# Fitting a nanobody to ribosomal protein uL22

A surface that mixes charged side chains with small hydrophobic patches poses a chemical problem: a binder has to cover the greasy parts without leaving nearby charges cut off from both water and partners. The largely helical site considered here, on large ribosomal subunit protein uL22 from Coxiella burnetii, was such a surface.

The target sequence: MEVAAKLKYARISAQKARLVADQVRGLGAEQAVNLLRFSNKKAAALMKKVLDSAIANAEHNEGADIDELKVSTVMVDEGPSARRFHARARGRANQILKRTCHITVKVSDSQVEND

The starting nanobody: QVQLQESGGGLVQPGGSLRLSCAASGFDIYFHAMYWVRQAPEKGLEWVSTIGGIIGPTYYADSVKGRFTVSRDNAKNTLYLQMNSLKPEDAAQYYCAKKRSRRDGGRGFYRGQGTQVTVSS

This is the structural model for those sequences.
């Protein structure tokens, strides 16, 4: 069994999200939640929201026990970026790029083919 | 080692209230769905309420909806059942329960010794 959750338009760069994704991919679900919940990174807080939803979906829809779940997939896709400008005394605006990404987390039990 | 200890039962009049507690040890209640079940004399176990893990959605049997509230205090590792507007048919031994994991054979529940709720006019 494999269950997914997704967060679109997360206000964090795909690069920062991928660093956190690498830390949790393959971990047991409880271990991953603990890693994310005690991290002070913004990407970890966003990732935790997605992971919590995937676990809740697995519990509600499939009757899964968290002790048996692993983080099987974490995908991070680049989302749209927006340009922002801050006025400067020198008459030129500085460009600020506001990046987004889409985060997908899948959890699976030991009954999935890839294990 | 998973252990559950219920408390807070007692004798109340119809329409009264009680709050049951379930102290858990050996696991972190935050991560796990927890259940309240009850057993009256001459009856089997009846499911009463569930609180889900992490996010903590709550579910109730039709017979108790609107009267009972399940909750937890994760810092104390304790599950609660607030029972209001108690009826004689609510009298039972109340148990909290945690599902056994698939690694433990995947069947059944851990539960405590229970706490008795008696409702008499």

All structures and binding changes came from computational prediction, with nothing measured at the bench. A script chose the substitutions and applied them to the parent sequence, meaning the best design so far. Residues are numbered sequentially along each chain, without an antibody numbering scheme.

## Design 1: Tyr31, Leu54 and Asn104

The nanobody received tyrosine in place of Phe31, leucine in place of Ile54 and asparagine in place of Asp104, in its binding loops CDR1, CDR2 and CDR3 respectively. Phe31 had touched target Glu30, Val33, Asn34 and Ile66, Ile54 had met target Asp52 and Ile55, and Asp104 had no regular partner. The combination was expected to reduce affinity. No reliable binding arrangement emerged to show why.

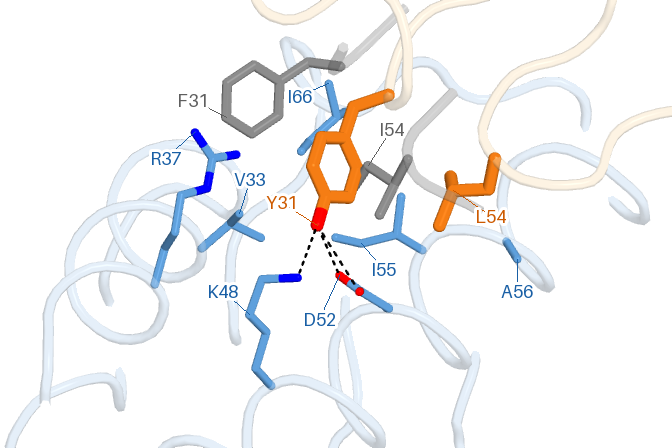
Tyrosine in place of Phe31 and leucine in place of Ile54, with old side chains gray, new ones orange and target residues, including Val33, Asp52 and Ile66, blue. These views use one predicted model apiece and draw its polar contacts as dashes; some don't hold up in repeat predictions, and the text doesn't count them.

## Design 2: Leu31, Tyr33 and Lys103

This design put leucine in place of Phe31, tyrosine in place of Ala33 and lysine in place of Arg103. Near Phe31's hydrophobic contacts, Ala33 had grazed target Glu59, while Arg103 had brushed target Asp67 and Glu68. Expected affinity fell sharply, and the complex became uncertain. Lost aromatic surface or crowding at position 33 could have contributed.

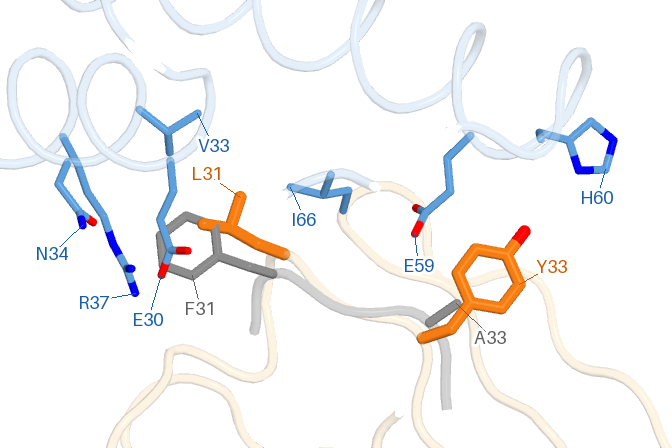
Leucine in place of Phe31 and tyrosine in place of Ala33, with target Val33, Glu59 and Ile66.

## Design 3: His53, Lys59 and Asn103

Next came histidine in place of Gly53, lysine in place of Tyr59 and asparagine in place of the lightly engaged Arg103. In CDR2, Gly53's backbone had hydrogen-bonded to target Glu59, and Tyr59 had rested against target His60. These substitutions were expected to reduce affinity greatly. No dependable structure resulted, though histidine may have lacked room.

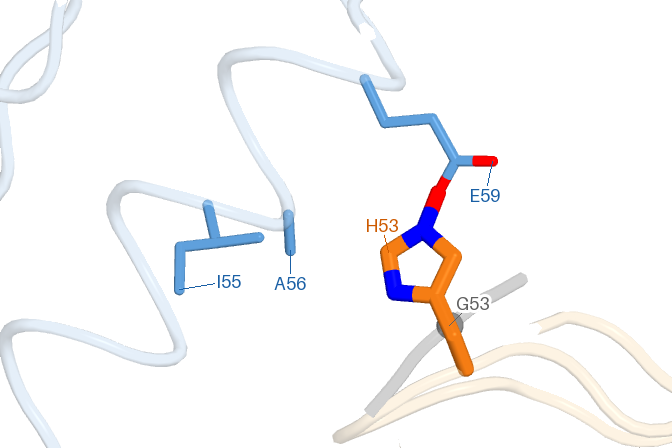
Histidine in place of Gly53, with target Ile55, Ala56 and Glu59.

## Design 4: Leu54

Leucine in place of Ile54, against target Asp52 and Ile55, was now tried alone. Predicted affinity dropped, and the nanobody could not be placed reliably. Leucine branches one carbon farther from the backbone, a change of shape that this parent sequence apparently tolerated poorly.

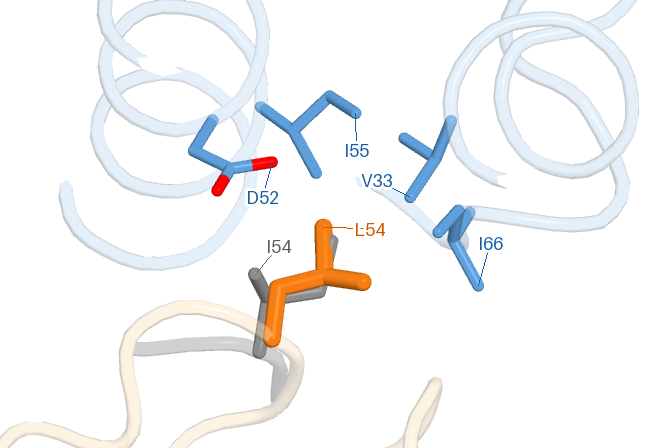
Leucine in place of Ile54, with target Val33, Asp52, Ile55 and Ile66.

## Design 5: Tyr109

Tyrosine in place of Phe109 altered a CDR3 residue with no lasting target contact. Expected affinity stayed about the same, and the substitution was not kept. Tyrosine found no partner either, which probably explained the indifference.

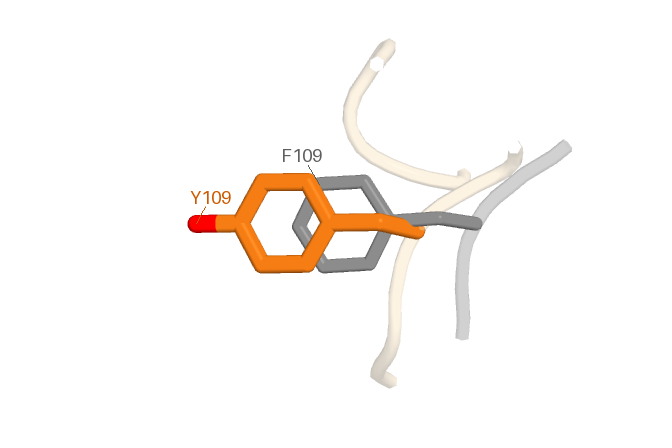
Tyrosine in place of Phe109, with no target residue near enough to draw.

## Design 6: Lys28

Lysine in place of Asp28 reversed a CDR1 charge that had formed a salt bridge with target Arg37. This left predicted affinity essentially unchanged, and the parent sequence stood. Lysine made no persistent contact, suggesting that the bridge had been worth little, as is common for ion pairs exposed to water.

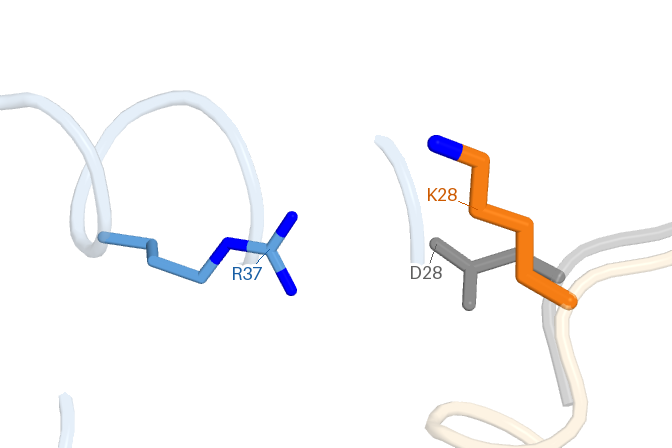
Lysine in place of Asp28, with target Arg37.

## Design 7: Asn28, Thr59 and Tyr102

Asparagine in place of Asp28 and threonine in place of Tyr59 changed the partners of target Arg37 and His60. With them came tyrosine in place of Arg102, which had held target Glu68 through packing, a salt bridge and a backbone hydrogen bond. The set was expected to reduce affinity. Its contacts were unresolved, but losing Arg102's charge or Tyr59's ring was a plausible cost.

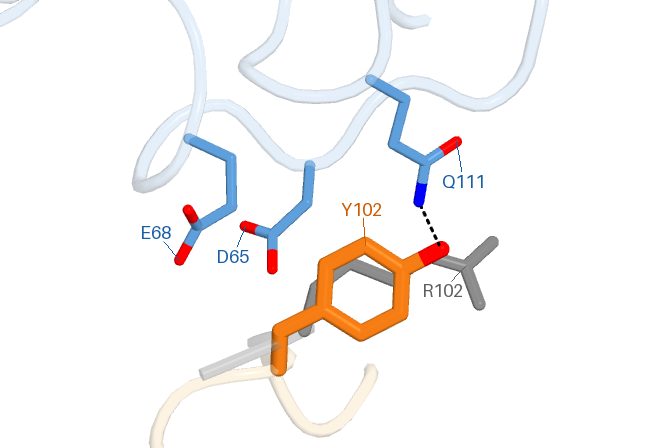
Tyrosine in place of Arg102, with target Asp65, Glu68 and Gln111.

## Design 8: Tyr57

Tyrosine in place of Pro57 changed a CDR2 residue that had no consistent contact with the target. It was expected to enhance affinity, and this design became the parent sequence. The ring lay against target Ala56, although nanobody Tyr30 lost its hydrogen bond to target Lys48. The gain may have come from added packing or from lifting proline's backbone constraint.

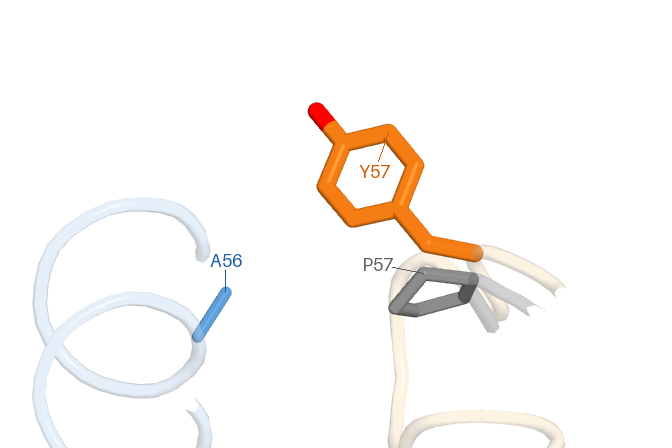
Tyrosine in place of Pro57, with target Ala56.

## Design 9: Leu54

Leucine in place of Ile54 returned, with Tyr57 present and the isoleucine now touching target Val33 as well as Asp52 and Ile55. Predicted affinity hardly moved, so isoleucine stayed. Leucine kept the same partners and Tyr30 regained its bond, while Arg102 lost its salt bridge to target Glu68 and Arg103 its hydrogen bond to the backbone of target Asp67. Tyr57 seemed to have made the loop more forgiving.

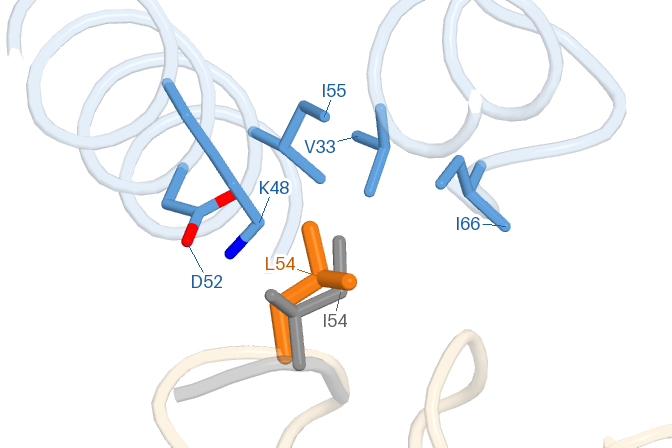
Leucine in place of Ile54, with target Val33, Lys48, Asp52 and Ile55.

## Design 10: Tyr54

Tyrosine in place of Ile54 presented a ring to the same target patch. A large reduction in affinity was predicted, with no convincing bound arrangement. A space that accommodated isoleucine, and sometimes leucine, was probably too tight for tyrosine.

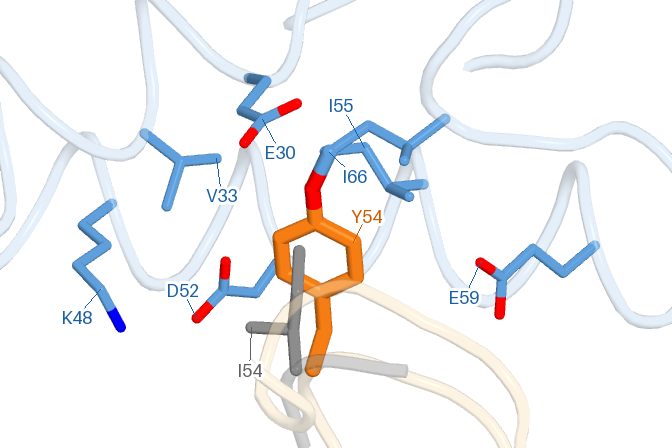
Tyrosine in place of Ile54, with target Val33, Asp52, Ile55 and Ile66.

## Design 11: Arg53

Arginine in place of Gly53 added a long side chain where the backbone had bonded to target Glu59. It was expected to reduce affinity severely, and its placement was uncertain. As with histidine earlier, bulk may have prevented the backbone's close approach, whatever the attraction between charges.

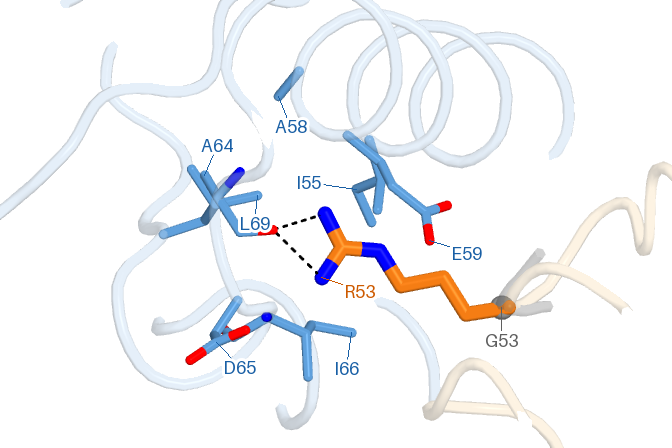
Arginine in place of Gly53, with target Ile55, Glu59 and Ile66.

## Design 12: Lys52, Glu55 and His103

This design carried lysine in place of Gly52, glutamate in place of the nanobody's Ile55 and histidine in place of Arg103. The originals had, respectively, skimmed target Glu59, leaned on target Asp52, and both touched and hydrogen-bonded to target Asp67. Expected affinity fell steeply. No trustworthy complex emerged, but crowding at 52 and repulsion between the new glutamate and target Asp52 were both possible.

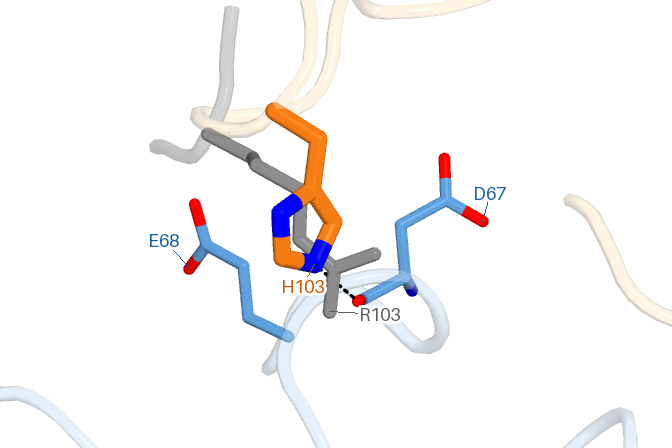
Histidine in place of Arg103, with target Asp67 and Glu68.

## Design 13: Ala52

Alanine in place of Gly52 added just a methyl group at the glancing contact with target Glu59. The substitution was expected to reduce affinity greatly. Alanine made the same faint contact, so the contacts offered no explanation. The loop may have needed a backbone shape that only glycine adopts easily.

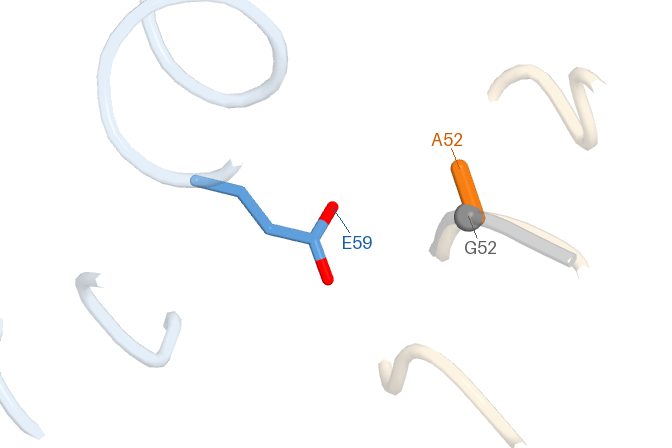
Alanine in place of Gly52, with target Glu59.

## Design 14: Gly30, Val32 and Met55

The nanobody took glycine in place of Tyr30, valine in place of His32 and methionine in place of Ile55. Tyr30 had lain against target Arg37, His32 had bonded to target Asp65 and touched Ile66, and Ile55 had met target Asp52. Predicted affinity was much lower, with no settled binding mode. Shrinking two CDR1 side chains may have removed useful contact, though no substitution was isolated.

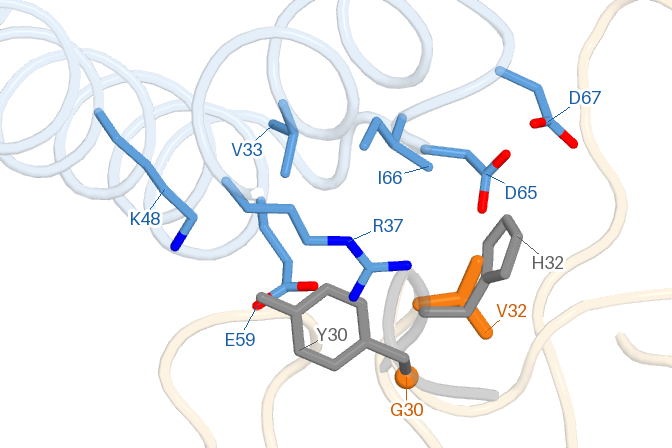
Valine in place of His32 and glycine in place of Tyr30, overlaid on the parent's pose with target Arg37, Asp65 and Ile66.

## Design 15: Tyr31, Leu54 and Asn104

Design 1's substitutions recurred alongside Tyr57: tyrosine in place of Phe31, leucine in place of Ile54 and asparagine in place of Asp104. Phe31 had touched target Glu30, Val33 and Ile66, Ile54 had covered its usual patch, and Asp104 remained unpartnered. This time the trio was expected to enhance affinity, and all three entered the parent sequence.

Tyr31 and Leu54 preserved the packing, and Tyr31 added hydrogen bonds to target Asn34 and Arg37. Asn104 stayed unengaged. Tyr30 bonded to target Lys48 again, Arg103 met target Glu68, and Arg102 lost a salt bridge to target Asp109. The new hydroxyl was a plausible contributor, though never tested alone. The reversal from design 1 suggested that the benefit depended on Tyr57.

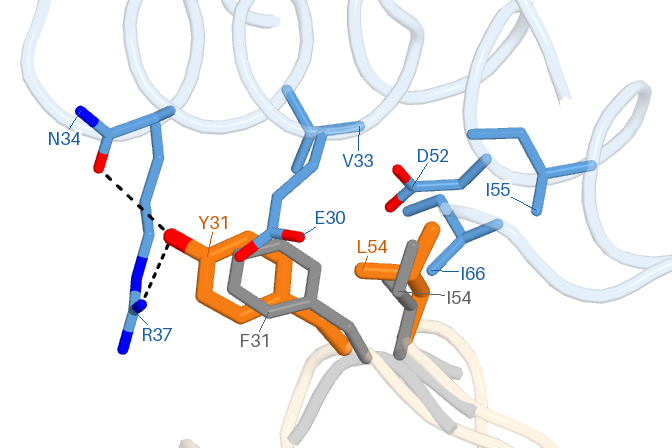
Tyrosine in place of Phe31 and leucine in place of Ile54, with target Val33, Asn34, Arg37 and Ile55.

## Design 16: Lys31

Lysine in place of Tyr31 exchanged the ring that had covered target Val33 and Ile66 and bonded to Asn34 and Arg37. A steep loss of affinity was predicted, without a credible complex. A flexible cation probably replaced that flat surface poorly, and target Arg37 may have repelled it.

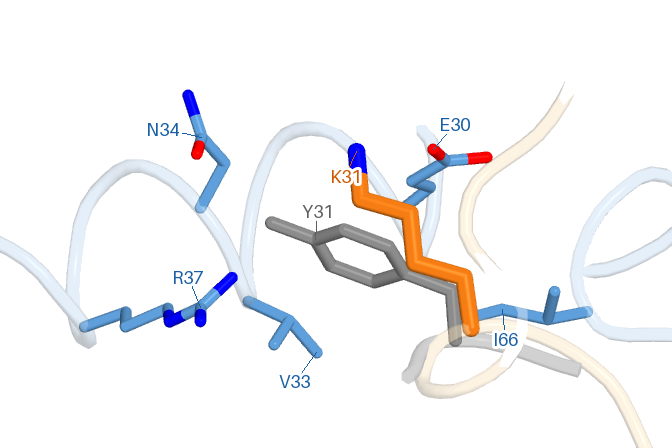
Lysine in place of Tyr31, overlaid on the parent's pose with target Glu30, Val33 and Arg37.

## Design 17: Phe31, Pro104 and Arg105

Phenylalanine in place of Tyr31 removed the hydroxyl beside target Asn34 and Arg37, while proline in place of Asn104 and arginine in place of Gly105 changed unengaged CDR3 residues. Together they were expected to reduce affinity. Phe31 kept the packing without the hydrogen bonds, and neither CDR3 newcomer found a steady partner. This fitted a useful hydroxyl, but an altered CDR3 shape could also have mattered.

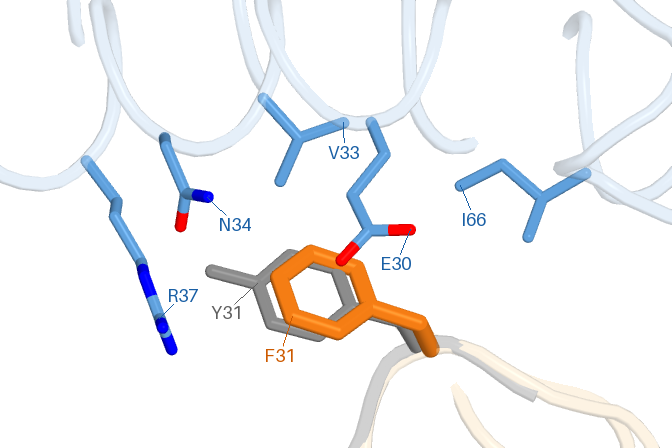
Phenylalanine in place of Tyr31, with target Val33, Asn34 and Arg37.

## Design 18: Asp52

Aspartate in place of Gly52 introduced an acid where glycine had only brushed target Glu59. Expected affinity dropped heavily. The aspartate hydrogen-bonded to target His60 but sat near Glu59's negative charge, while Gly53 lost its bond to Glu59 and Tyr57 left target Ala56. Repulsion probably compounded the intolerance of side chains that alanine had suggested.

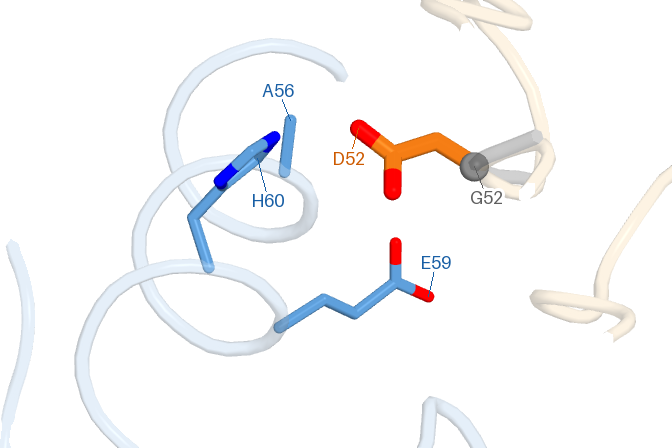
Aspartate in place of Gly52, with target Ala56, Glu59 and His60.

## Design 19: Trp30, Arg31 and Ser57

Tryptophan in place of Tyr30, arginine in place of Tyr31 and serine in place of Tyr57 changed the respective partners of target Arg37 and Lys48, the Val33 patch, and Ala56. The design was expected to reduce affinity substantially. Its geometry was uncertain, though losing the rings at 31 and 57 was a likely burden.

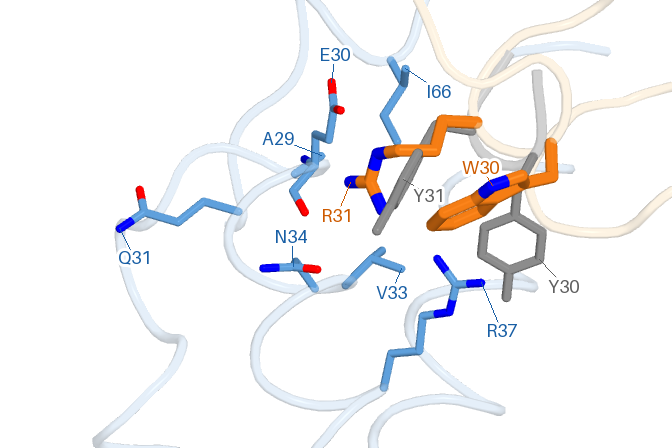
Arginine in place of Tyr31 and tryptophan in place of Tyr30, overlaid on the parent's pose with target Glu30, Asn34 and Arg37.

## What the predictions favored

Design 15 was the best overall, carrying Tyr31, Leu54, Tyr57 and Asn104. It was expected to enhance affinity greatly over the start, although its modelled interface was only moderately confident.

Its sequence: QVQLQESGGGLVQPGGSLRLSCAASGFDIYYHAMYWVRQAPEKGLEWVSTIGGLIGYTYYADSVKGRFTVSRDNAKNTLYLQMNSLKPEDAAQYYCAKKRSRRNGGRGFYRGQGTQVTVSS

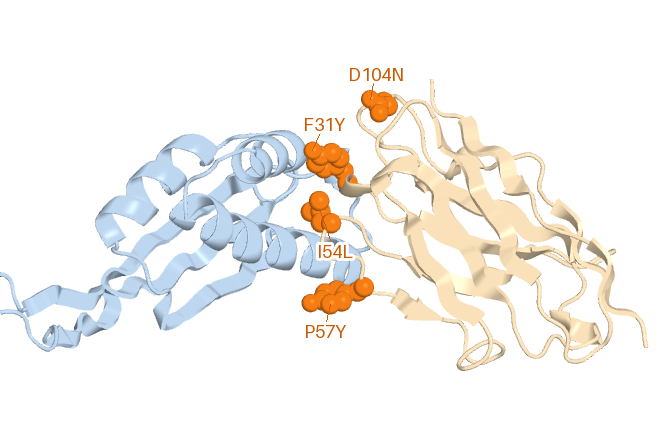
The whole final complex, with the target pale blue, the nanobody pale orange and side chains that differ from the start as orange spheres.

In CDR1, the predictions favored tyrosine at 31, with its ring over target Val33 and Ile66 and hydrogen bonds to Asn34 and Arg37. Beside it, Tyr30 engaged target Arg37 and Lys48, and His32 touched Ile66.

In CDR2, they favored glycines at 52 and 53 next to target Glu59, branched aliphatic side chains at 54 and 55, and tyrosines at 57 and 59 against target Ala56 and His60. In CDR3, basic Arg102 and Arg103 met target Glu68, and Lys99 bonded to the backbone of target Gly63. Support was less direct for nanobody positions 30, 32, 55, 59, 99, 102 and 103, none of which was changed alone.

The predictions argued against adding side chains at 52 or 53, a large ring at 54, or a positive charge at 31. For this target they favored a close fit over simply adding opposite charges, with aromatic rings covering the hydrophobic patches and polar groups placed to meet their edges.